Side-chain replacements in an antibody Fv designed against FKBP1A

The binder covers the hydrophobic, aromatic-lined pocket of the peptidyl-prolyl cis-trans isomerase FKBP1A, together with the strands and loops around its rim. All structures and effects described here are predictions from a structural model and have not been verified by measurement.

Target sequence: MGVQVETITEGDGRTFPKKGQTVVVHYVGSLENGKKFDSSRDRNKPFKFIIGRCEVIRGWEEGVAQMSVGQRARLTCSPDFAYGATGHPGIIPPNATLTFDVELLRLE

Starting Fv: VH: QVQLVQSGAEVKKPGASVKVSCKAFGYDSTNSPIHWVRQAPGQGLEWVGWINPDSGDTNYAQKFQGRVTMTRDTSISTAYMELSRLRSDDTAVYYCARDHVLKLFKTIWGQGTMVTVSS VL: DIQMTQSPSSVSASVGDRVTIACRASESLSNELNWYQQRPGKAPQLLIYATSHLKSGVPSRFSGSGSGTDFTLTINSLQPEDFATYYCQQYDRNSLTFGGGTKLEIK

Computed backbone of the complex, before any changes:
Amino acid sequence: MGVQVETITEGDGRTFPKKGQTVVVHYVGSLENGKKFDSSRDRNKPFKFIIGRCEVIRGWEEGVAQMSVGQRARLTCSPDFAYGATGHPGIIPPNATLTFDVELLRLE
Amino acid sequence: QVQLVQSGAEVKKPGASVKVSCKAFGYDSTNSPIHWVRQAPGQGLEWVGWINPDSGDTNYAQKFQGRVTMTRDTSISTAYMELSRLRSDDTAVYYCARDHVLKLFKTIWGQGTMVTVSS
Amino acid sequence: DIQMTQSPSSVSASVGDRVTIACRASESLSNELNWYQQRPGKAPQLLIYATSHLKSGVPSRFSGSGSGTDFTLTINSLQPEDFATYYCQQYDRNSLTFGGGTKLEIK
Repeated sequence: MGVQVETITEGDGRTFPKKGQTVVVHYVGSLENGKKFDSSRDRNKPFKFIIGRCEVIRGWEEGVAQMSVGQRARLTCSPDFAYGATGHPGIIPPNATLTFDVELLRLE
Repeated sequence: QVQLVQSGAEVKKPGASVKVSCKAFGYDSTNSPIHWVRQAPGQGLEWVGWINPDSGDTNYAQKFQGRVTMTRDTSISTAYMELSRLRSDDTAVYYCARDHVLKLFKTIWGQGTMVTVSS
Repeated sequence: DIQMTQSPSSVSASVGDRVTIACRASESLSNELNWYQQRPGKAPQLLIYATSHLKSGVPSRFSGSGSGTDFTLTINSLQPEDFATYYCQQYDRNSLTFGGGTKLEIK
């Protein structure tokens, strides 16, 4: 279990996130039944986080670290790499496997 | 810039109701829950409940069951908390707060709304 | 709802002291326990997340530890700006719960 990274579009294959860098992505997050729960694309505003700081779920910490700039990938996160048995109040149910369509736009 | 702006201070008598609003500006997710937290003068933080503004689902702390109602108006990006049958110990600053679904530790707080309950 | 019990309710301490604040949950938690600092007249600010991770910009004199039901916040070499109220806070099962707070006062 963990995070599975399936490439949709290849990145540059050489520029990978390093701990402490700001990662800039677009994403679409879906529940196992296909229901979208969040999307930066719908807001037309990229999402940013600092990798290596546990600011996001573990599946993203480990999965996005495997992506190079320009890559678009599907990340499938098991519950223990997402929100676990607790979920996220009001939006993610307990024990949910999550799927993300993530595009690594740039590092800052 | 993300911002939560709350309605202004209210003075109410015991037995009345109050409805506090929380409007989101520049927010980058309409699906993340909005939490309500209050703080009586000189006291600690007390969670009241949350509302998911997309689904309208709510969950209230046991202490407030039967007295609190949370609603939203998605067309104006506004959430509401209504507390009924007010008593003097409901005097507090009421905050709305909102997390990002993915950025687990980026909570944005409203400026707070003072509700005073006195005869 | 998960109950969060925080102790002590207040601490009187001097600049340079080491202070430890405890937080106990009524049920076992994962590592999703946060610490907030609230200065007088201000909204609470996140200090530590996921039990032990300092939010960006928080001085290294702050540390968090714990597991299961027992968690601690430690401040080494207390500074004047650290006199505030501290809250532990958890996420679980569609609820969010704060401890009762620990007021840290200058001696």

Binder residues carry the prefix VH or VL, and unprefixed residues belong to the target. Numbering is sequential along each chain and follows no antibody scheme. Each variant is made from, and compared with, the best design so far.

Per the model, VL p.Tyr49Ile probably leaves recognition of the target intact. At this framework position, neither tyrosine nor isoleucine keeps a lasting contact with the target in the starting background, so there appears to be little to lose or gain. The tyrosine stays.

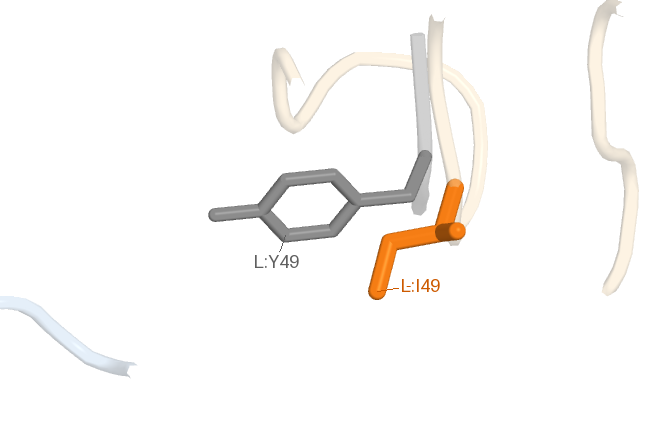
VL p.Tyr49Ile, with the old binder laid onto the new pose, the old side chain gray and the new one orange; target residues, blue in close-ups, are too distant to be drawn. Dashes in these pictures mark polar contacts in a single prediction; the discussion ignores those that don't recur across predictions.

With VH p.Val101Gln, the predicted association with the target seems to deteriorate. The valine, in CDR-H3, rests against Phe37 and Ile91 while its backbone hydrogen-bonds to Tyr83. The glutamine variant cannot be placed reliably, so it is only an inference that a longer, polar side chain suits this apolar patch poorly. Valine is retained.

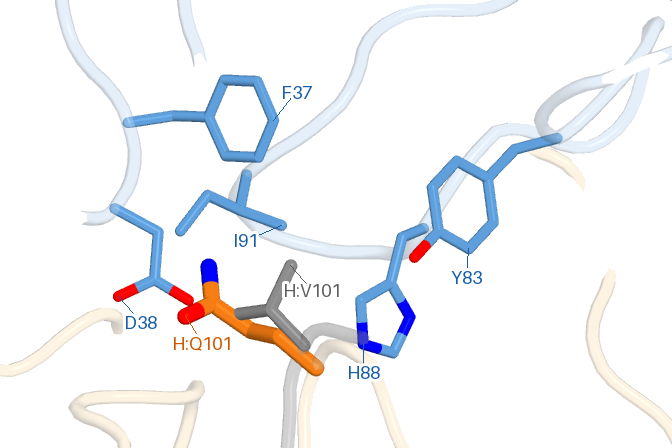
VH p.Val101Gln with target Phe37, Asp38, Tyr83, His88 and Ile91.

Modelled engagement of the target by the VH p.Leu102Met variant intensifies greatly. Both side chains reach from CDR-H3 into the pocket formed by target Tyr27, Phe47, Trp60 and Phe100, so the contact partners alone do not explain the gain. Methionine is unbranched and flexible, and its polarizable sulfur may sit better among the aromatic rings. This variant becomes the best design so far.

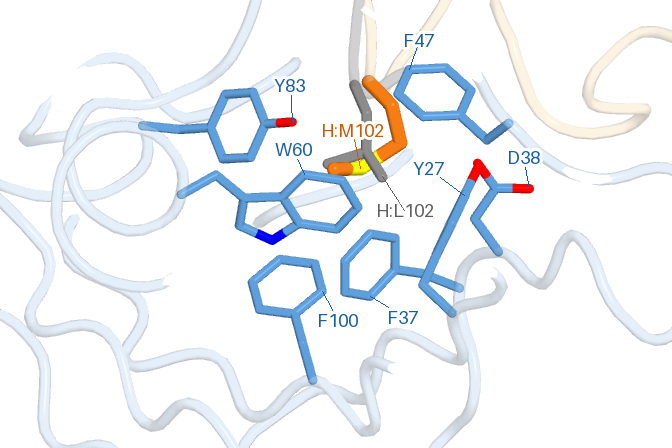
VH p.Leu102Met among target Tyr27, Phe47, Trp60 and Phe100.

What VH p.Leu104Phe is expected to do to binding is leave it much as it is. Like leucine, phenylalanine at this CDR-H3 position lies against Glu55, Val56, Ile57 and Tyr83 and shares a main-chain hydrogen bond with Glu55. The ring seems to fit without adding anything and is not adopted.

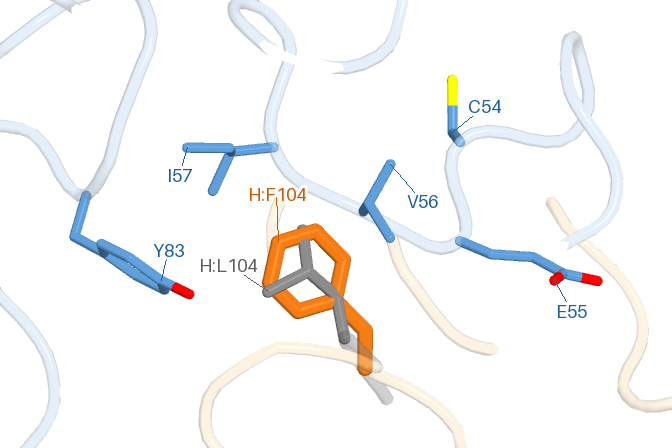
VH p.Leu104Phe with target Glu55, Val56, Ile57 and Tyr83.

Variant VH p.Leu104Ser, modelled against the target, shows essentially no change in affinity. Serine gives up the leucine's hydrophobic contacts and main-chain hydrogen bond and only grazes Glu55. The position thus appears to contribute less than its contacts suggest. Leucine remains.

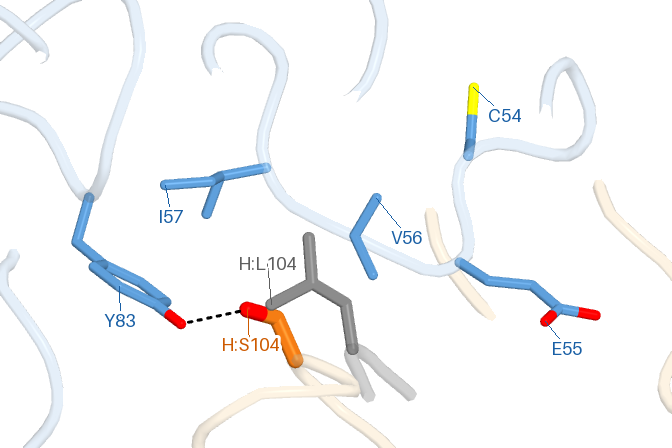
VH p.Leu104Ser with target Glu55, Val56, Ile57 and Tyr83.

Per the model, VL p.Ser95Gly probably enhances recognition of the target. The serine, in CDR-L3, has no persistent contact, glycine merely brushes Pro89, and VH Leu104 stops packing against Glu55. These changes do not account for the gain, although glycine's backbone freedom may help the loop settle. The replacement is carried forward.

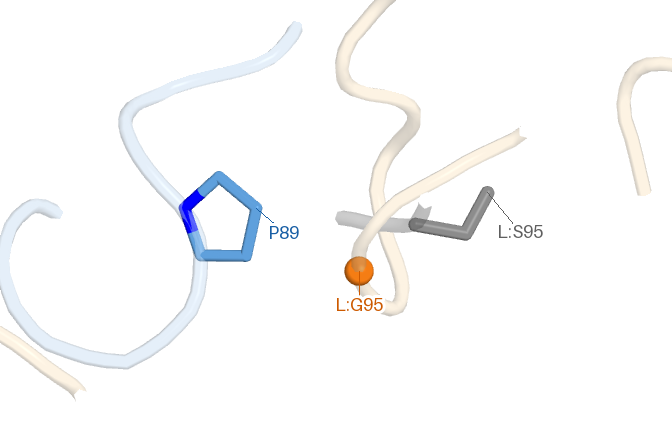
VL p.Ser95Gly near target Pro89.

With VH p.Ser29Asp and VL p.Tyr91Arg together, the computed association seems to improve. In CDR-H1, serine only skims Asp38 and Arg43, whereas aspartate leans on the oppositely charged Arg43 and hydrogen-bonds to it through its own backbone. In CDR-L3, arginine keeps the tyrosine's contacts with His88 and Pro89. Among other shifts, VH Val101 gains contact with His88 and VL Leu29 with Thr86, while VH Asp99 loses its hydrogen bond to His88. Both replacements are kept, and neither can be credited alone.

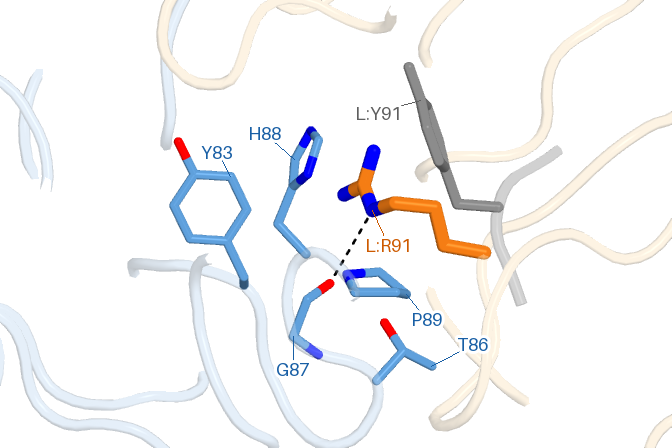
VL p.Tyr91Arg with target Thr86, Gly87, His88 and Pro89.

Predicted engagement by the VH p.Met102Trp variant wanes sharply. Of the methionine's pocket partners, tryptophan retains only Phe47, and neighbouring VH Val101 loses Asp38 and Ile92. The rigid indole is probably too bulky to seat where methionine does. Methionine stays.

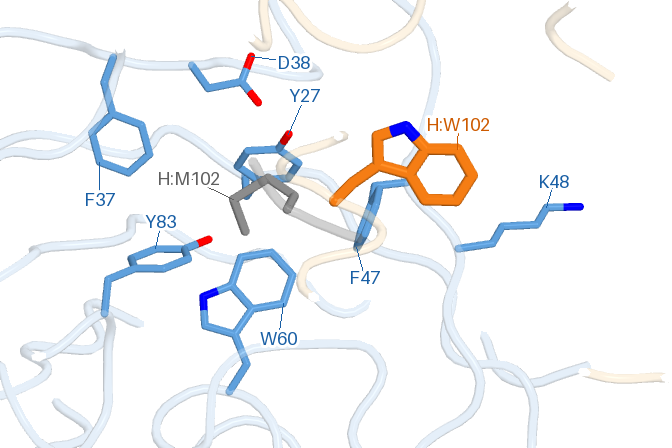
VH p.Met102Trp with target Tyr27, Phe37, Phe47 and Trp60.

What VH p.Tyr27Phe and VH p.Val101Glu are predicted to do to binding is weaken it severely. Beforehand, the CDR-H1 tyrosine lies against Arg43, and the valine contacts Phe37, Asp38, His88, Ile91 and Ile92. Afterwards, the model finds no dependable arrangement of the complex. A carboxylate in a largely apolar site beside Asp38 is a plausible cause, in line with the glutamine variant, but the two effects are not separated. Neither replacement is kept.

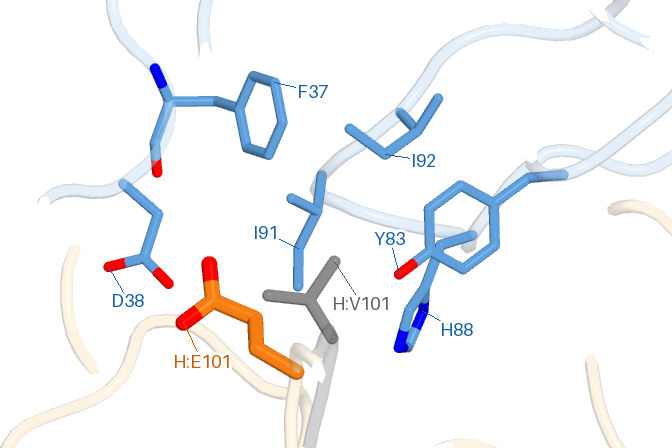
VH p.Val101Glu with target Phe37, Asp38, His88, Ile91 and Ile92.

Variant VH p.Ser32Leu shows a large loss in computed affinity. Both residues at this CDR-H1 position make only glancing contact with Ile91. Elsewhere, VH Lys103 gains Phe49 and VL Leu29 loses Thr86. The contacts do not explain so large an effect; leucine may crowd the binder's own loops. Serine is retained.

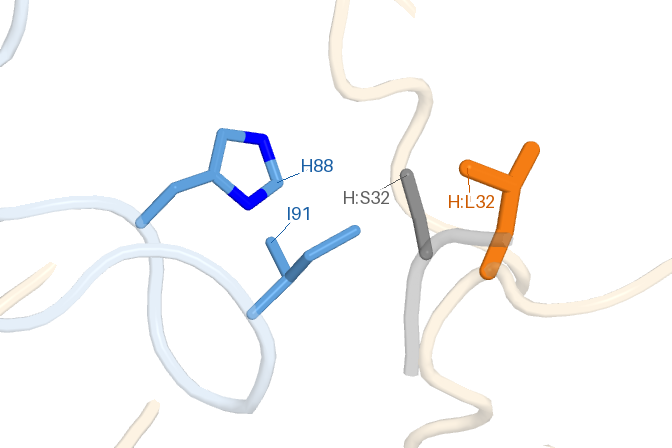
VH p.Ser32Leu near target His88 and Ile91.

Per the model, VH p.Trp50Phe probably leaves recognition intact. Either ring at this CDR-H2 position covers Pro89 and Gly90, suggesting that the smaller aromatic face is sufficient. The best design so far keeps its tryptophan.

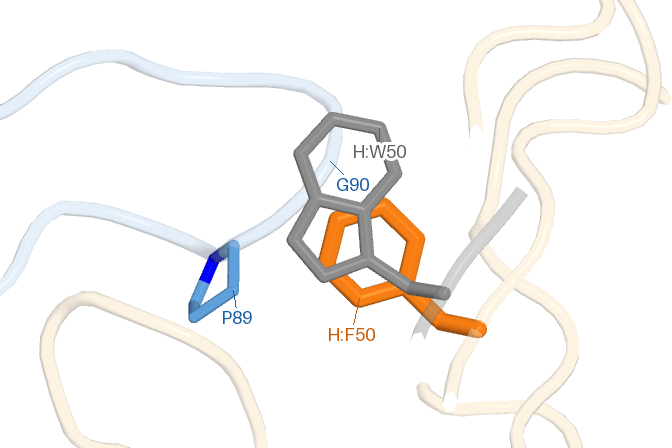
VH p.Trp50Phe with target Pro89 and Gly90.

With VH p.Asp29Tyr, the modelled association seems to deteriorate. Tyrosine forfeits both the packing and the backbone hydrogen bond with Arg43 and finds no stable partner, and new CDR-H3 contacts with Phe49 and Tyr83 apparently do not compensate. A small acidic residue probably suits the vicinity of this arginine better than a large neutral ring. Aspartate stays.

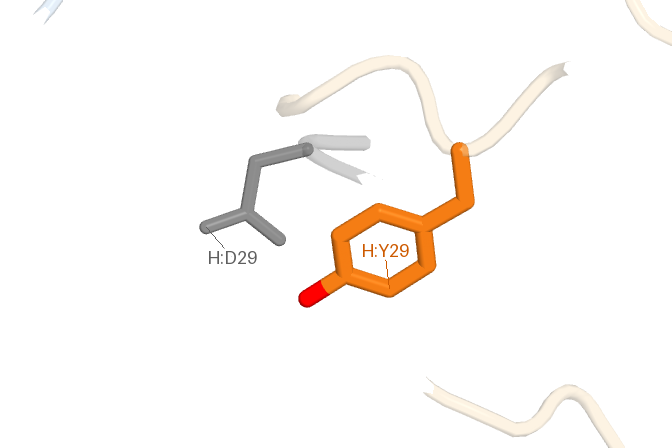
VH p.Asp29Tyr, with the old binder laid onto the new pose and no target residue near enough to be drawn.

Engagement by the VL p.Ser30Asn variant is predicted to intensify. The CDR-L1 serine makes no sustained contact, while the longer asparagine just reaches Ala82, Tyr83 and Gly84. VH Tyr27 also gains a hydrogen bond to Arg43, and VH Val101 loses Ile92. The added reach along the rim may be what helps, though the new contacts there are faint. Asparagine is carried forward.

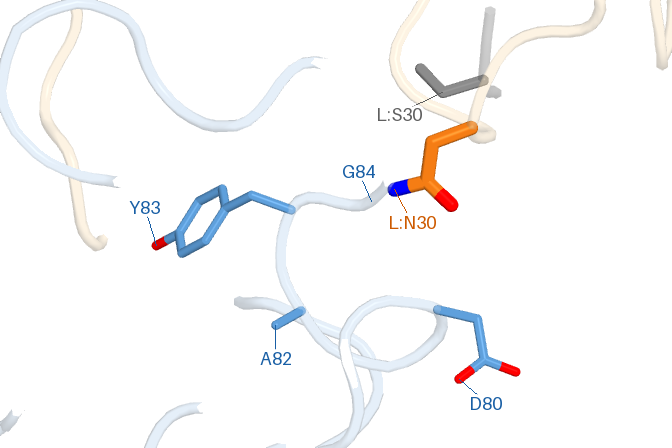
VL p.Ser30Asn with target Asp80, Ala82, Tyr83 and Gly84.

The expected effect of VL p.Arg91Thr on binding is to weaken it. Arginine hydrogen-bonds to the Gly87 backbone and lies along His88 and Pro89. Threonine keeps Pro89 and picks up Thr86, but is probably too short to span the loop in the same way. Contacts gained by VH with Arg43, Phe47 and Phe37 do not appear to make up the difference, and arginine is retained.

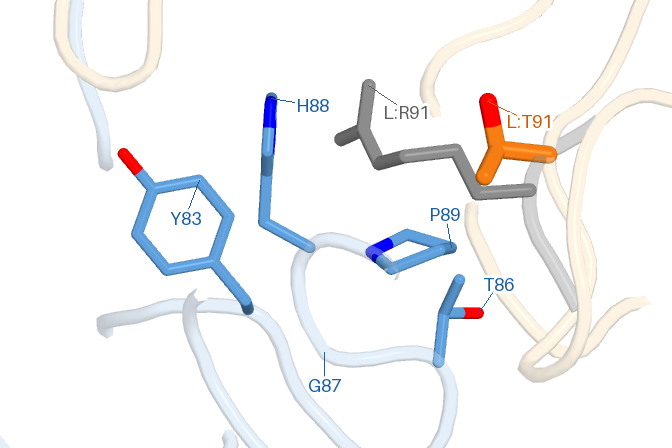
VL p.Arg91Thr with target Thr86, Gly87, His88 and Pro89.

The variant combining VL p.His53Tyr and VL p.Arg93Ile shows about the same predicted affinity. In CDR-L2, tyrosine adds Arg53 to the histidine's contact with Cys54. In CDR-L3, isoleucine still meets Pro94 but lacks the arginine's hydrogen bond to the Ala85 backbone, and VL Arg91 loses its bond to Gly87. Gains and losses may cancel, or all may be minor. Neither replacement is adopted.

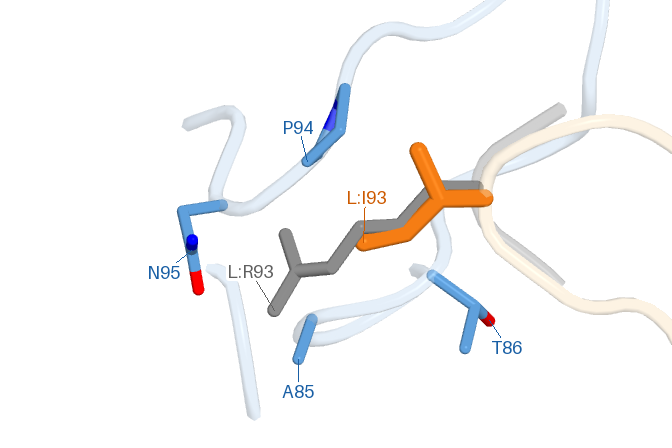
VL p.Arg93Ile with target Ala85, Thr86, Pro94 and Asn95.

Per the model, VH p.Phe105Asn with VL p.Glu32Asp probably enhances recognition. In CDR-H3, asparagine sits against Glu55 as phenylalanine does, while in CDR-L1 the shorter aspartate gives up the glutamate's faint contact with Ala82 and Tyr83. VH Lys103 gains Phe49 and Glu55, although VH Asp29 no longer leans on Arg43 and VL Arg91 loses its bond to Gly87. An amide and a lysine may be better neighbours for the acidic Glu55, but neither replacement is tested alone. Both are carried forward.

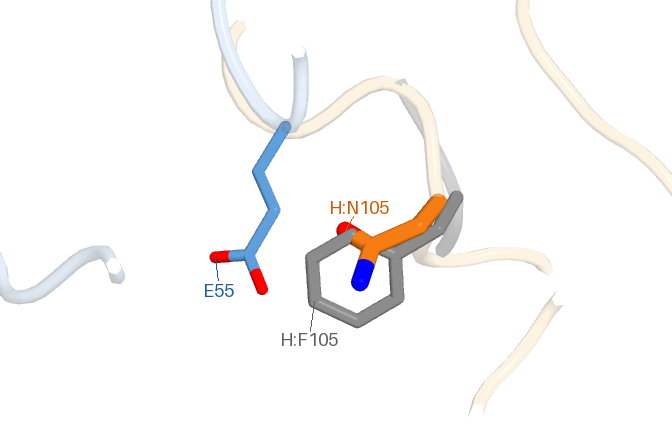
VH p.Phe105Asn beside target Glu55.

With VH p.Met102Ala, the predicted association seems to deteriorate. Methionine here touches target Tyr27, Phe37, Phe47, Trp60 and Phe100, whereas alanine reaches only Phe47 and presumably leaves much of the pocket empty. Methionine is kept.

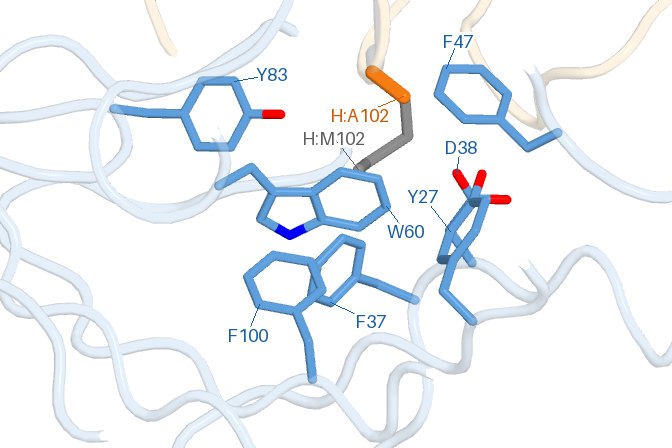
VH p.Met102Ala with target Tyr27, Phe37, Phe47, Trp60 and Phe100.

The best design overall carries VH p.Ser29Asp, p.Leu102Met and p.Phe105Asn together with VL p.Ser30Asn, p.Glu32Asp, p.Tyr91Arg and p.Ser95Gly. It is predicted to bind far better than the starting Fv, and its interface is modelled with confidence.

Final sequence: VH: QVQLVQSGAEVKKPGASVKVSCKAFGYDDTNSPIHWVRQAPGQGLEWVGWINPDSGDTNYAQKFQGRVTMTRDTSISTAYMELSRLRSDDTAVYYCARDHVMKLNKTIWGQGTMVTVSS VL: DIQMTQSPSSVSASVGDRVTIACRASESLNNDLNWYQQRPGKAPQLLIYATSHLKSGVPSRFSGSGSGTDFTLTINSLQPEDFATYYCQQRDRNGLTFGGGTKLEIK

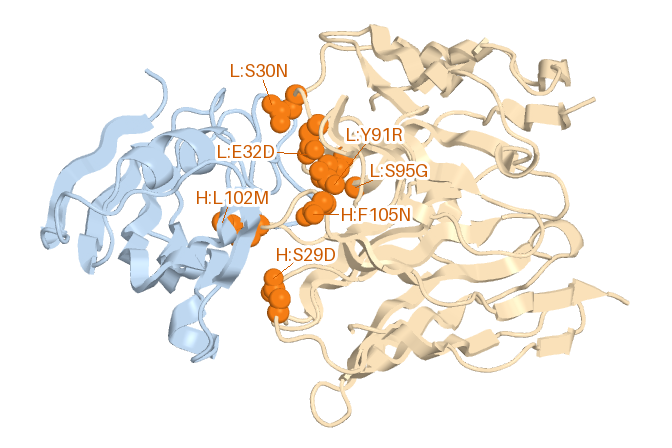
The whole final complex, with the target pale blue, the binder pale orange and the side chains that differ from the start shown as orange spheres.

The predictions favor a binder anchored in the aromatic pocket by CDR-H3. VH position 102 calls for a flexible hydrophobic side chain of medium size, with methionine preferred to leucine, tryptophan and alanine. VH position 101 suits a compact apolar residue such as valine, lying against Ile91 with its backbone bonded to Tyr83. VH Lys103 extends the interface over Phe47, Phe49 and Glu55, though no variant tests it, and VH position 104 tolerates both phenylalanine and serine.

Around the rim, the predictions favor an aromatic ring at VH position 50 over Pro89 and Gly90, and arginine over threonine at VL position 91 along His88 and Pro89. They also favor asparagine at VL position 30 and glycine at VL position 95, while VH Asn105 and VL Asp32 are supported only as a pair. Aspartate is preferred to tyrosine at VH position 29, although in the final complex it lies close to the like-charged Asp38. The changes to avoid are overfilling or emptying the pocket, placing a longer polar or acidic side chain at VH position 101, and adding leucine's bulk at VH position 32.